A lone phenylalanine sits among the leucines, isoleucines and valines of the binding site on Rpo11, a DNA-directed RNA polymerase subunit from Thermoproteaceae. Helices and strands both contribute to this oily surface, which also carries a few glutamates.

The target sequence: MLNLEILRLDDKHLEVKLKGESYTLFSPLVEYLSNDPDVEYVQFDVDHPLQENVYFKLKVRRGTPLEAVQRAVNTILADLEELEKGLLQ

The starting design, a 70-residue minibinder: SEEEARARLLAALVAVRAYRRFLEEGLTEEEFLELLDEEAEEVGDSEEFREAMEDFKEAFRRRFERRRRQ

Structure prediction before any mutation:
């Protein structure tokens, strides 16, 4: 079961704790965000040894953290759509 | 607000997870939309989350419809 808790949210910072199953969801998100010029840093840690919690930290230099996440998600979905089109040809 | 942020993040994660599964498993469009409904019900119950999920679902519907017309 996917559960998300906001640990910090302000004009430039977003920190979340995600429980349930998240590594495979956040790995692509971190990759896209790390390439975003408006992102100052992005990081996540997986809680060991159980790997039940993911801690995600994001700081932006411009705009808001949620805007950066939204851009990353939109890009991920667009890239998946391009892959789908290739498979259906 | 904090709840809006939480709801939008959850919806985005659910949408991405469901879409990856759609491709990996070769689901039909109808099966994918049902998967979205099932995962949304399992994950969240806030009004903000349900609205965010409906937005994704409608966007996927419009995209599927456009592809079928081509």
């Amino acid at each position: 079961m996917l559960n998300l808790e906001i640990l910090r949210l302000d004009d430039k910072h977003l920190e979340v704790k995600l429980k349930g199953e998240s590594y495979t969801l956040f790995s692509p998100l971190v990759e896209y965000l790390s390439n975003d010029p408006d992102v100052e840093y992005v990081q996540f840690d997986v809680d060991h040894p159980l790997q039940e919690n993911v801690y995600f930290k994001l700081k932006v230099r411009r705009g808001t953290p949620l805007e950066a996440v939204q851009r990353a998600v939109n890009t991920i979905l667009a890239d998946l759509e391009e892959l789908e089109k290739g498979l259906l040809q | 607000s904090e709840e809006e942020a939480r709801a939008r993040l959850l919806a985005a994660l659910v949408a991405v997870r469901a879409y990856r599964r759609f491709l990996e498993e070769g689901l039909t469009e109808e099966e994918f939309l049902e998967l979205l409904d099932e995962e949304a019900e399992e994950v969240g119950d806030s009004e903000e989350f349900r609205e965010a999920m409906e937005d994704f679902k409608e966007a996927f519907r419009r995209r599927f419809e456009r592809r079928r017309r081509q």

All the structures and outcomes that follow were predicted by computation, and none was measured in a laboratory.

At the start, the binder's first helix made most of the contacts. Its Leu13 rested against that phenylalanine, target Phe26, while its Arg6 and Arg20 hydrogen-bonded to the backbone of target Leu4 and Thr24, respectively. From the third helix, binder Phe56 reached target Leu77 and binder Arg63 paired with target Glu81. Each mutant was built on the best binder so far, the parent sequence.

## Positions 2 and 60

Changing Glu2 to Ile and Phe60 to Leu was predicted to impair binding. Binder Glu2 had leaned on target Ile6, whereas isoleucine only grazed Ile6 and Leu9. Leucine at 60 lost the ring's faint contact with target Leu77, and binder Phe56 also came away from that residue, so Phe60 may have helped position its neighbour.

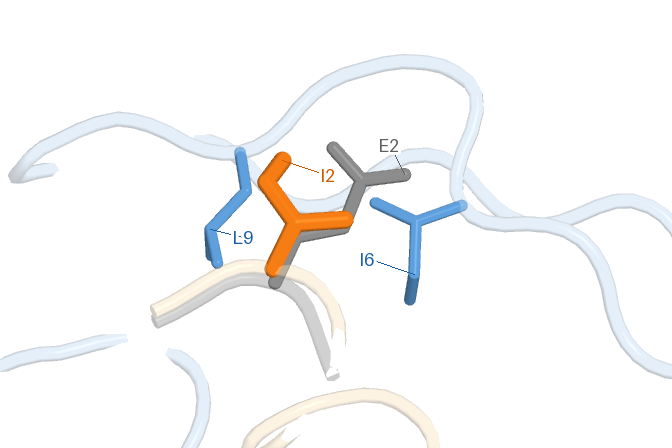
Binder Glu2 to Ile, with the old side chain in gray, the new one in orange, and target Ile6 and Leu9 in blue. These views use one predicted model apiece and draw its polar contacts as dashes; the text counts only contacts that most of the models share.

## Positions 12 and 23

The modelled interface improved with Ala12 to Gly and Leu23 to Ile, and both changes entered the parent sequence. Glycine kept only a trace of alanine's contact with target Val73, while isoleucine met target Leu80 and Glu84 as leucine had. Elsewhere, binder Tyr19 gained target Glu81, but binder Leu9 lost target Leu14, Leu66 and Val69. The helix may have settled differently, though these contacts did not clearly explain the gain.

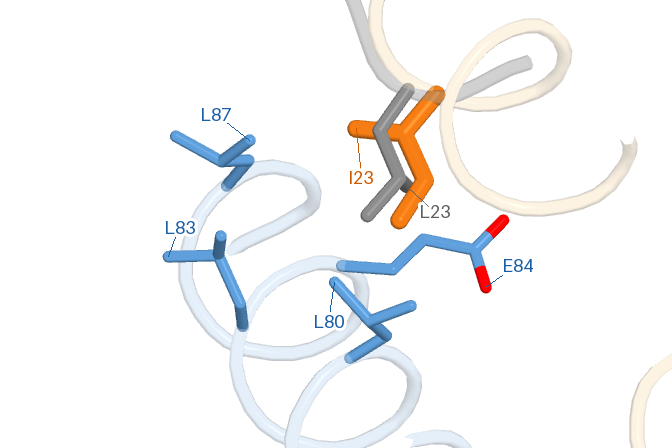
Binder Leu23 to Ile, beside target Leu80, Leu83, Glu84 and Leu87.

## Positions 17 and 56

The mutant carrying Arg17 to Val and Phe56 to Met scored far below the parent sequence. Valine still touched target Leu25 but had no charge to sustain arginine's salt bridge with target Glu21. The flexible methionine found no lasting partner where the flat ring had covered target Val73 and Leu77. Either loss could have contributed.

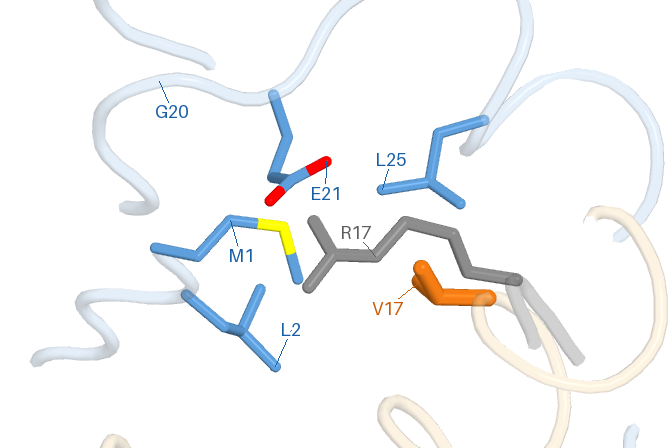
Binder Arg17 to Val, near target Leu2, Glu21 and Leu25.

## Positions 6 and 13

Arg6 to Trp with Leu13 to Tyr was predicted to diminish binding sharply. The binder could no longer be placed reliably, leaving no new contacts to interpret. Its Arg6 had bonded to the backbone of target Leu4, and its Leu13 had nestled against target Leu25 and Phe26. Bulky rings may simply not have fitted at one or both positions.

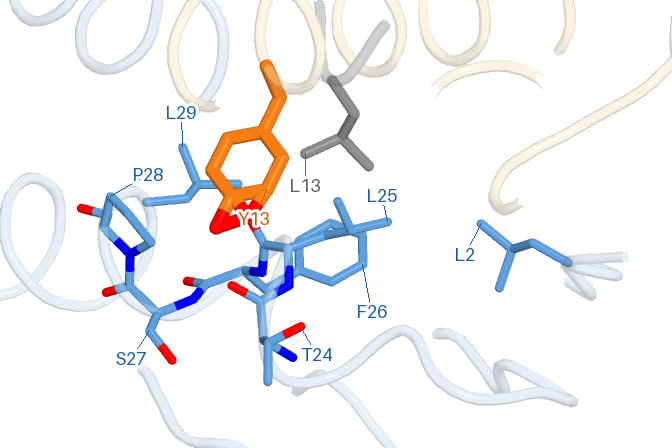
Binder Leu13 to Tyr, with target residues including Leu25, Phe26 and Leu29.

## Positions 9, 22 and 42

With Leu9 to Glu, Phe22 to Tyr and Glu42 to Gln, the modelled interface deteriorated severely, and again no trustworthy arrangement emerged. Binder Phe22 and Glu42 had only skimmed the target, but binder Leu9 had lain against target Leu4 and Val16. Burying a carboxylate among hydrocarbons is costly, which made Glu9 the likeliest culprit, although it was never tried alone.

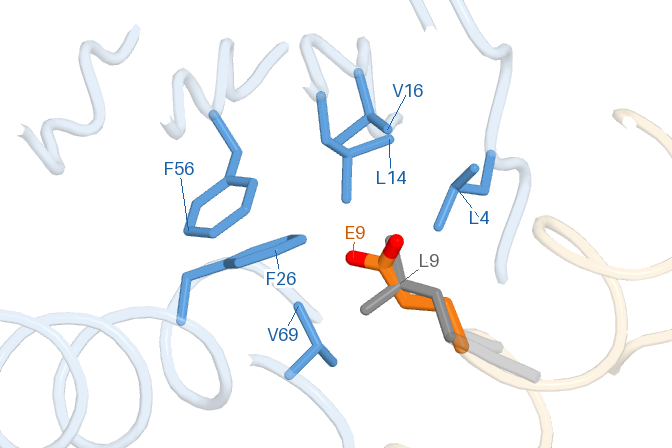
Binder Leu9 to Glu, with target residues including Leu4, Leu14, Val16 and Phe26.

## Positions 19 and 60

Tyr19 to Asn plus Phe60 to Pro scored below the parent sequence. The tyrosine had spanned target Leu77, Leu80 and Glu81 and hydrogen-bonded to Glu84, while the shorter asparagine reached only Leu77. Proline gave up phenylalanine's contact with target Leu77 and, lacking a backbone hydrogen-bond donor, may have disturbed the third helix. A new salt bridge from binder Arg66 to target Glu81 did not make up the difference.

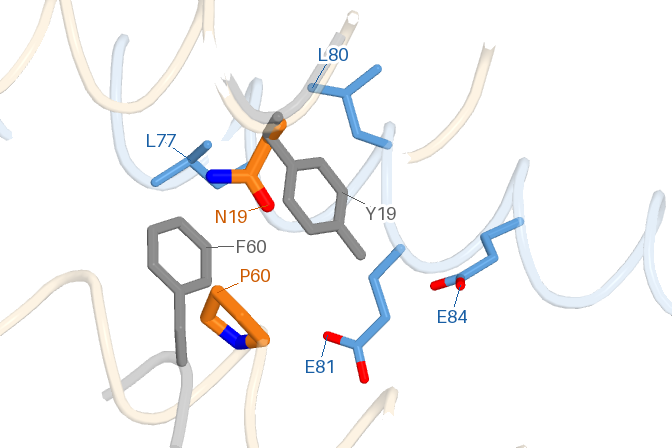
Binder Tyr19 to Asn and Phe60 to Pro, beside target Leu77, Leu80, Glu81 and Glu84.

## Positions 19 and 56

Tyr19 to Asn, this time with Phe56 to Tyr, was predicted to boost binding, and both changes were kept. Binder Tyr56 preserved the ring's contacts with target Val73 and Leu77 and added a hydrogen bond to target Gln70. Binder Asn19 touched target Leu77 and Leu80. Along the third helix, Arg63 bonded to the backbone of target Leu77 and Arg66 paired with target Glu81. Since the previous mutant also carried Asn19, the contrast between them lay at positions 56 and 60.

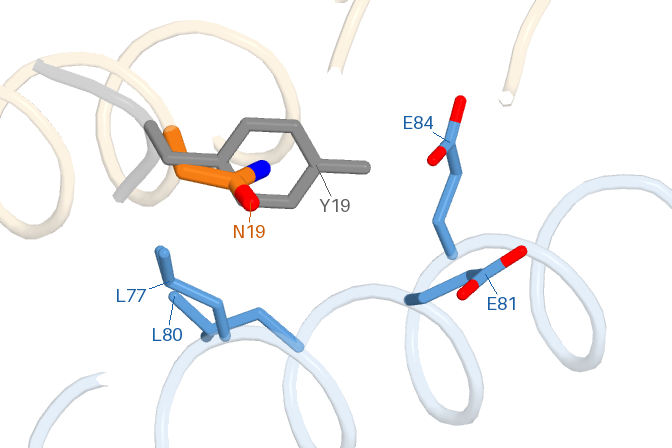
Binder Tyr19 to Asn, with target Leu77, Leu80, Glu81 and Glu84.

## Positions 5, 23 and 56

Together, Ala5 to Trp, Ile23 to Ser and Tyr56 to Ser were predicted to impair binding greatly. Tryptophan extended alanine's contact with target Leu66 to Ile6 and Leu14. However, binder Ser23 traded packing against target Leu80, Leu83 and Glu84 for a hydrogen bond to Glu84, and binder Ser56 lost hold of the target altogether. The small polar side chains probably left too much hydrophobic surface uncovered.

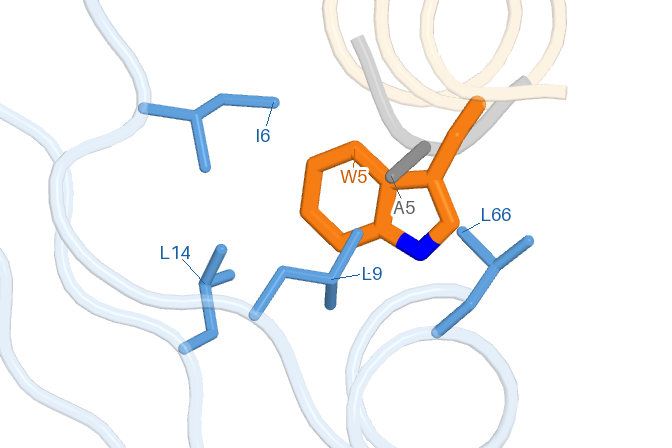
Binder Ala5 to Trp, near target Ile6, Leu9, Leu14 and Leu66.

## Positions 8 and 63

The modelled interface deteriorated on changing Arg8 to Met and Arg63 to Met. Binder Met8 settled against target Leu66, Val69 and Gln70, where arginine had merely brushed Gln70. Binder Met63 stayed beside target Glu81 but lost the salt bridges to Glu81 and Glu84 and the bond to the Leu77 backbone. Those polar links were plausibly worth more than the added packing.

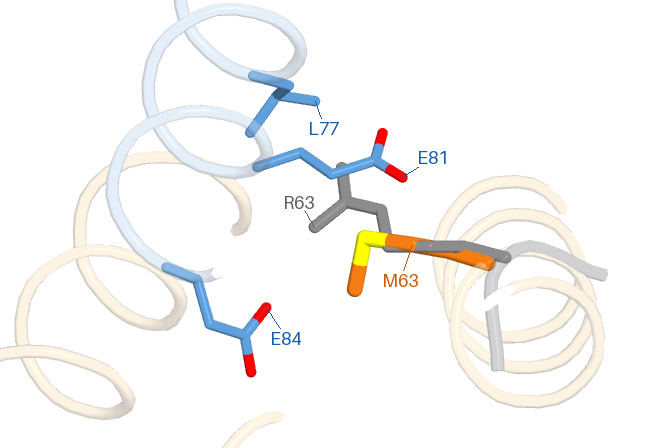
Binder Arg63 to Met, beside target Leu77, Glu81 and Glu84.

## Positions 23 and 56

Ile23 to Phe with Tyr56 to Phe scored far below the parent sequence. Without its hydroxyl, the ring at 56 still covered target Val73 and Leu77 but could not bond to Gln70. Binder Phe23, despite its size, lost target Leu83, and binder Arg20 slipped off target Leu80. An awkward fit at 23 may have compounded the missing hydrogen bond.

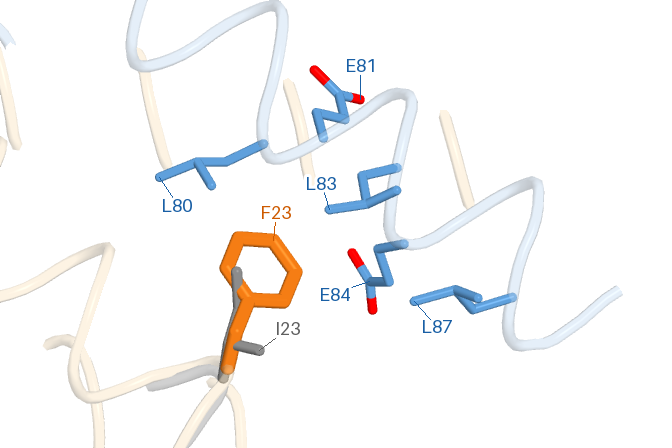
Binder Ile23 to Phe, with target residues including Leu80, Leu83 and Glu84.

## Positions 6 and 63

Changing Arg6 to Leu and Arg63 to Asn was predicted to diminish binding. Leucine still touched target Leu4 but forfeited the backbone hydrogen bond there and the contact with target Ile6. Asparagine met only target Ala78, abandoning arginine's links to Leu77, Glu81 and Glu84. Both positions seemed to benefit from a long, positively charged side chain.

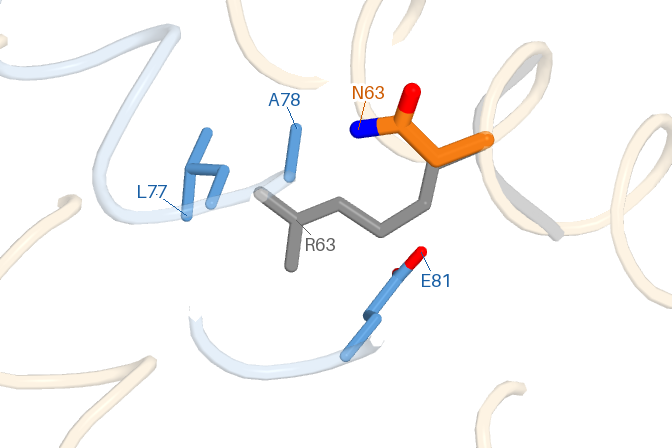
Binder Arg63 to Asn near target Leu77, Ala78 and Glu81, with the old binder overlaid on the new pose.

## Positions 16, 22 and 56

After Val16 to Tyr, Phe22 to His and Tyr56 to Thr, the modelled interface deteriorated badly. Binder Tyr16 left target Leu77 but spread across Leu25, Pro28, Ile76 and Leu80 and bonded to the Thr24 backbone. Binder His22 added a hydrogen bond to target Glu84. Meanwhile, binder Thr56 made no stable contact, so the missing ring, or crowding at 16, may have outweighed these gains.

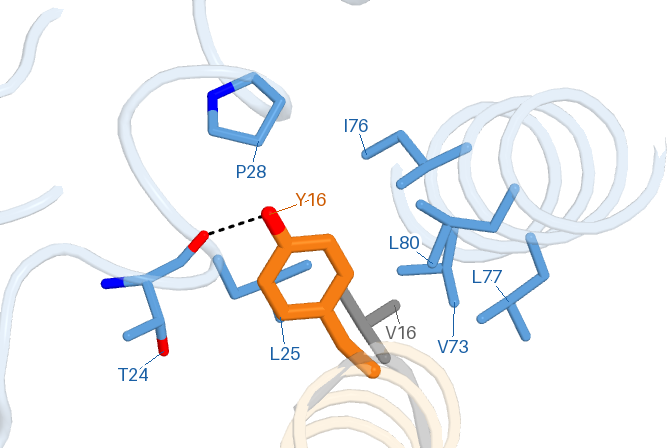
Binder Val16 to Tyr, among target residues including Thr24, Pro28, Ile76 and Leu80.

## Positions 20, 23 and 60

The combination of Arg20 to Lys, Ile23 to His and Phe60 to Asp was predicted to impair binding. Lysine retained target Leu80 but missed the hydrogen bond to the Thr24 backbone. Histidine gained a bond to target Glu84 while losing Leu83. Aspartate held no partner, and its charge may have been unwelcome near the target's glutamates.

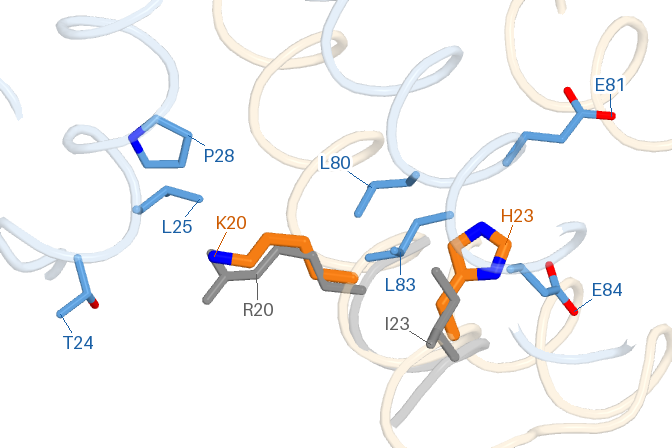
Binder Ile23 to His and Arg20 to Lys, with target residues including Thr24, Leu80, Leu83 and Glu84.

## Positions 6, 9 and 17

The mutant with Arg6 to Lys, Leu9 to Ile and Arg17 to Lys scored about level with the parent sequence and was not adopted. Binder Lys6 stayed against target Leu4 and Ile6 without the backbone bond, while binder Lys17 gained a salt bridge to target Glu21. Binder Ile9 kept target Leu4 and exchanged Val16 and Phe26 for Leu14 and Leu66. With charge and hydrophobicity preserved, gains and losses apparently balanced.

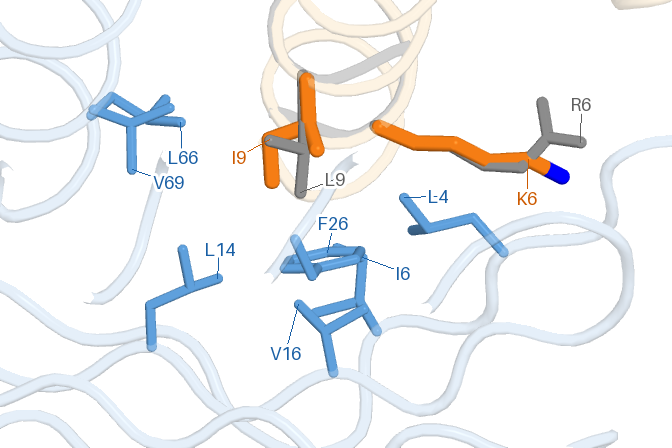
Binder Leu9 to Ile and Arg6 to Lys, with target residues including Leu4, Ile6, Leu14 and Leu66.

## Positions 19 and 20

Asn19 to Leu with Arg20 to Tyr was predicted to diminish binding substantially. Leucine touched target Leu77 but no longer Leu80. Tyrosine moved onto target Pro28, giving up arginine's contact with Leu80 and its bond to the Thr24 backbone. As in the Lys20 mutant, losing that bond accompanied a decline, suggesting that it helped anchor the helix.

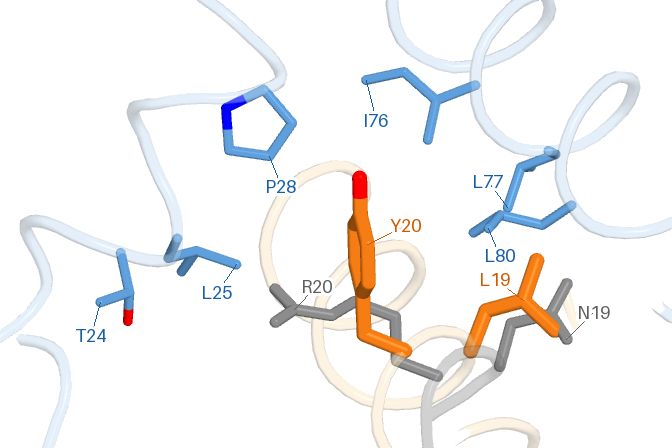
Binder Arg20 to Tyr and Asn19 to Leu, with target residues including Thr24, Pro28, Leu77 and Leu80.

## Positions 2, 22 and 55

Glu2 to Leu, Phe22 to Lys and Asp55 to Val were together predicted to improve binding, and all three joined the parent sequence. Binder Leu2 engaged target Leu9 as well as Ile6, a suitable match of hydrophobic side chains. Binder Lys22 turned simple contact with target Glu84 into a salt bridge, although binder Arg63 lost its own bridge there. Binder Leu9 shifted off target Val16 and onto Ile6, Leu14 and Leu66. Position 55 stayed clear of the target, so any effect of it was probably indirect.

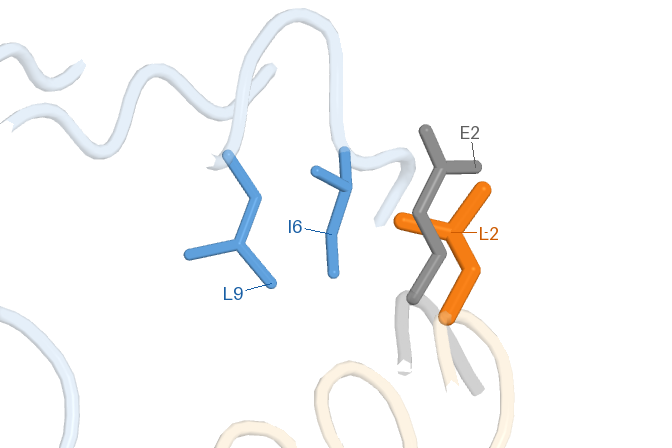
Binder Glu2 to Leu, beside target Ile6 and Leu9.

## Positions 16 and 56

Val16 to Leu plus Tyr56 to Asn scored below the parent sequence. Leucine kept target Ile76 and Leu77 and swapped Leu25 for Leu29 and Val73. Asparagine maintained neither tyrosine's bond to target Gln70 nor its packing against Val73 and Leu77. Losing the ring was the likelier cause, though binder Arg20 also parted from target Leu80.

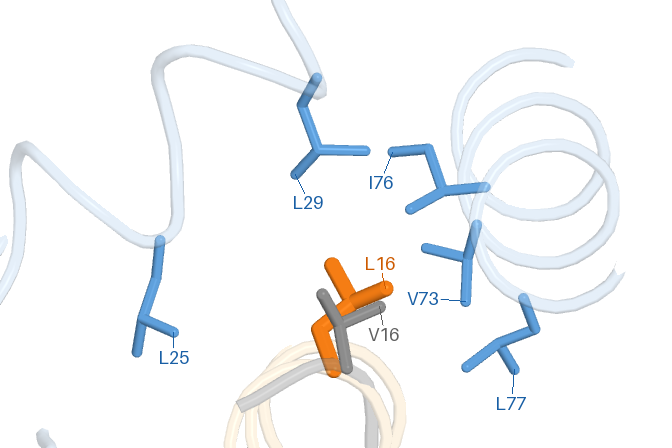
Binder Val16 to Leu, among target Leu25, Leu29, Val73, Ile76 and Leu77.

## What the predictions favored

The best design overall: SLEEARARLLAGLVAVRANRRKIEEGLTEEEFLELLDEEAEEVGDSEEFREAMEVYKEAFRRRFERRRRQ

It carried Glu2 to Leu, Ala12 to Gly, Tyr19 to Asn, Phe22 to Lys, Leu23 to Ile, Asp55 to Val and Phe56 to Tyr. It scored far above the starting design, and its interface was predicted with confidence.

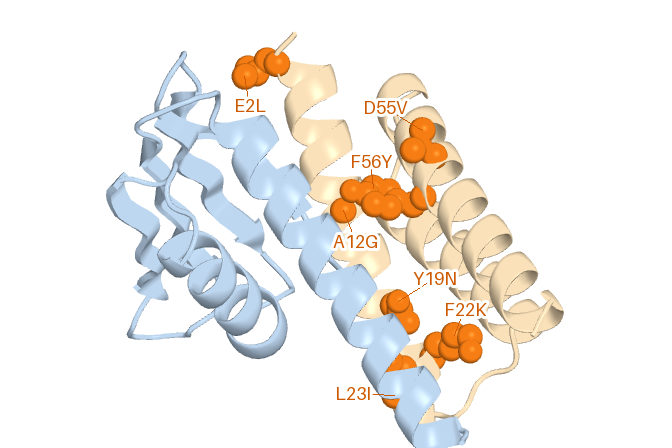
The final complex, with the target in pale blue, the binder in pale orange, and side chains that differ from the start as orange spheres.

Because every mutant combined changes, preferences at single positions remained inferences. Along the binder's first helix, the predictions favored a stripe of moderately sized aliphatic side chains. Leucines at 2, 9, 10 and 13 covered the region around target Leu4, Ile6 and Phe26, valine at 16 met target Ile76 and Leu77, and isoleucine at 23 met target Leu80. On the third helix, they favored tyrosine at 56, with its ring over target Val73 and Leu77 and its hydroxyl at Gln70.

Around this core they favored long, positive side chains. Binder Arg6, Arg20 and Arg63 bonded to the target's backbone, while binder Arg17, Lys22, Arg63 and Arg67 paired with its glutamates. Lysine appeared tolerable at 6 and 17.

The binder changes to avoid, judging by the mutants that fell short, were a negative charge at 9, aromatic rings at 6, 13, 16, 20 or 23, loss of the ring at 56 or 60, and replacement of arginine at 20 or 63.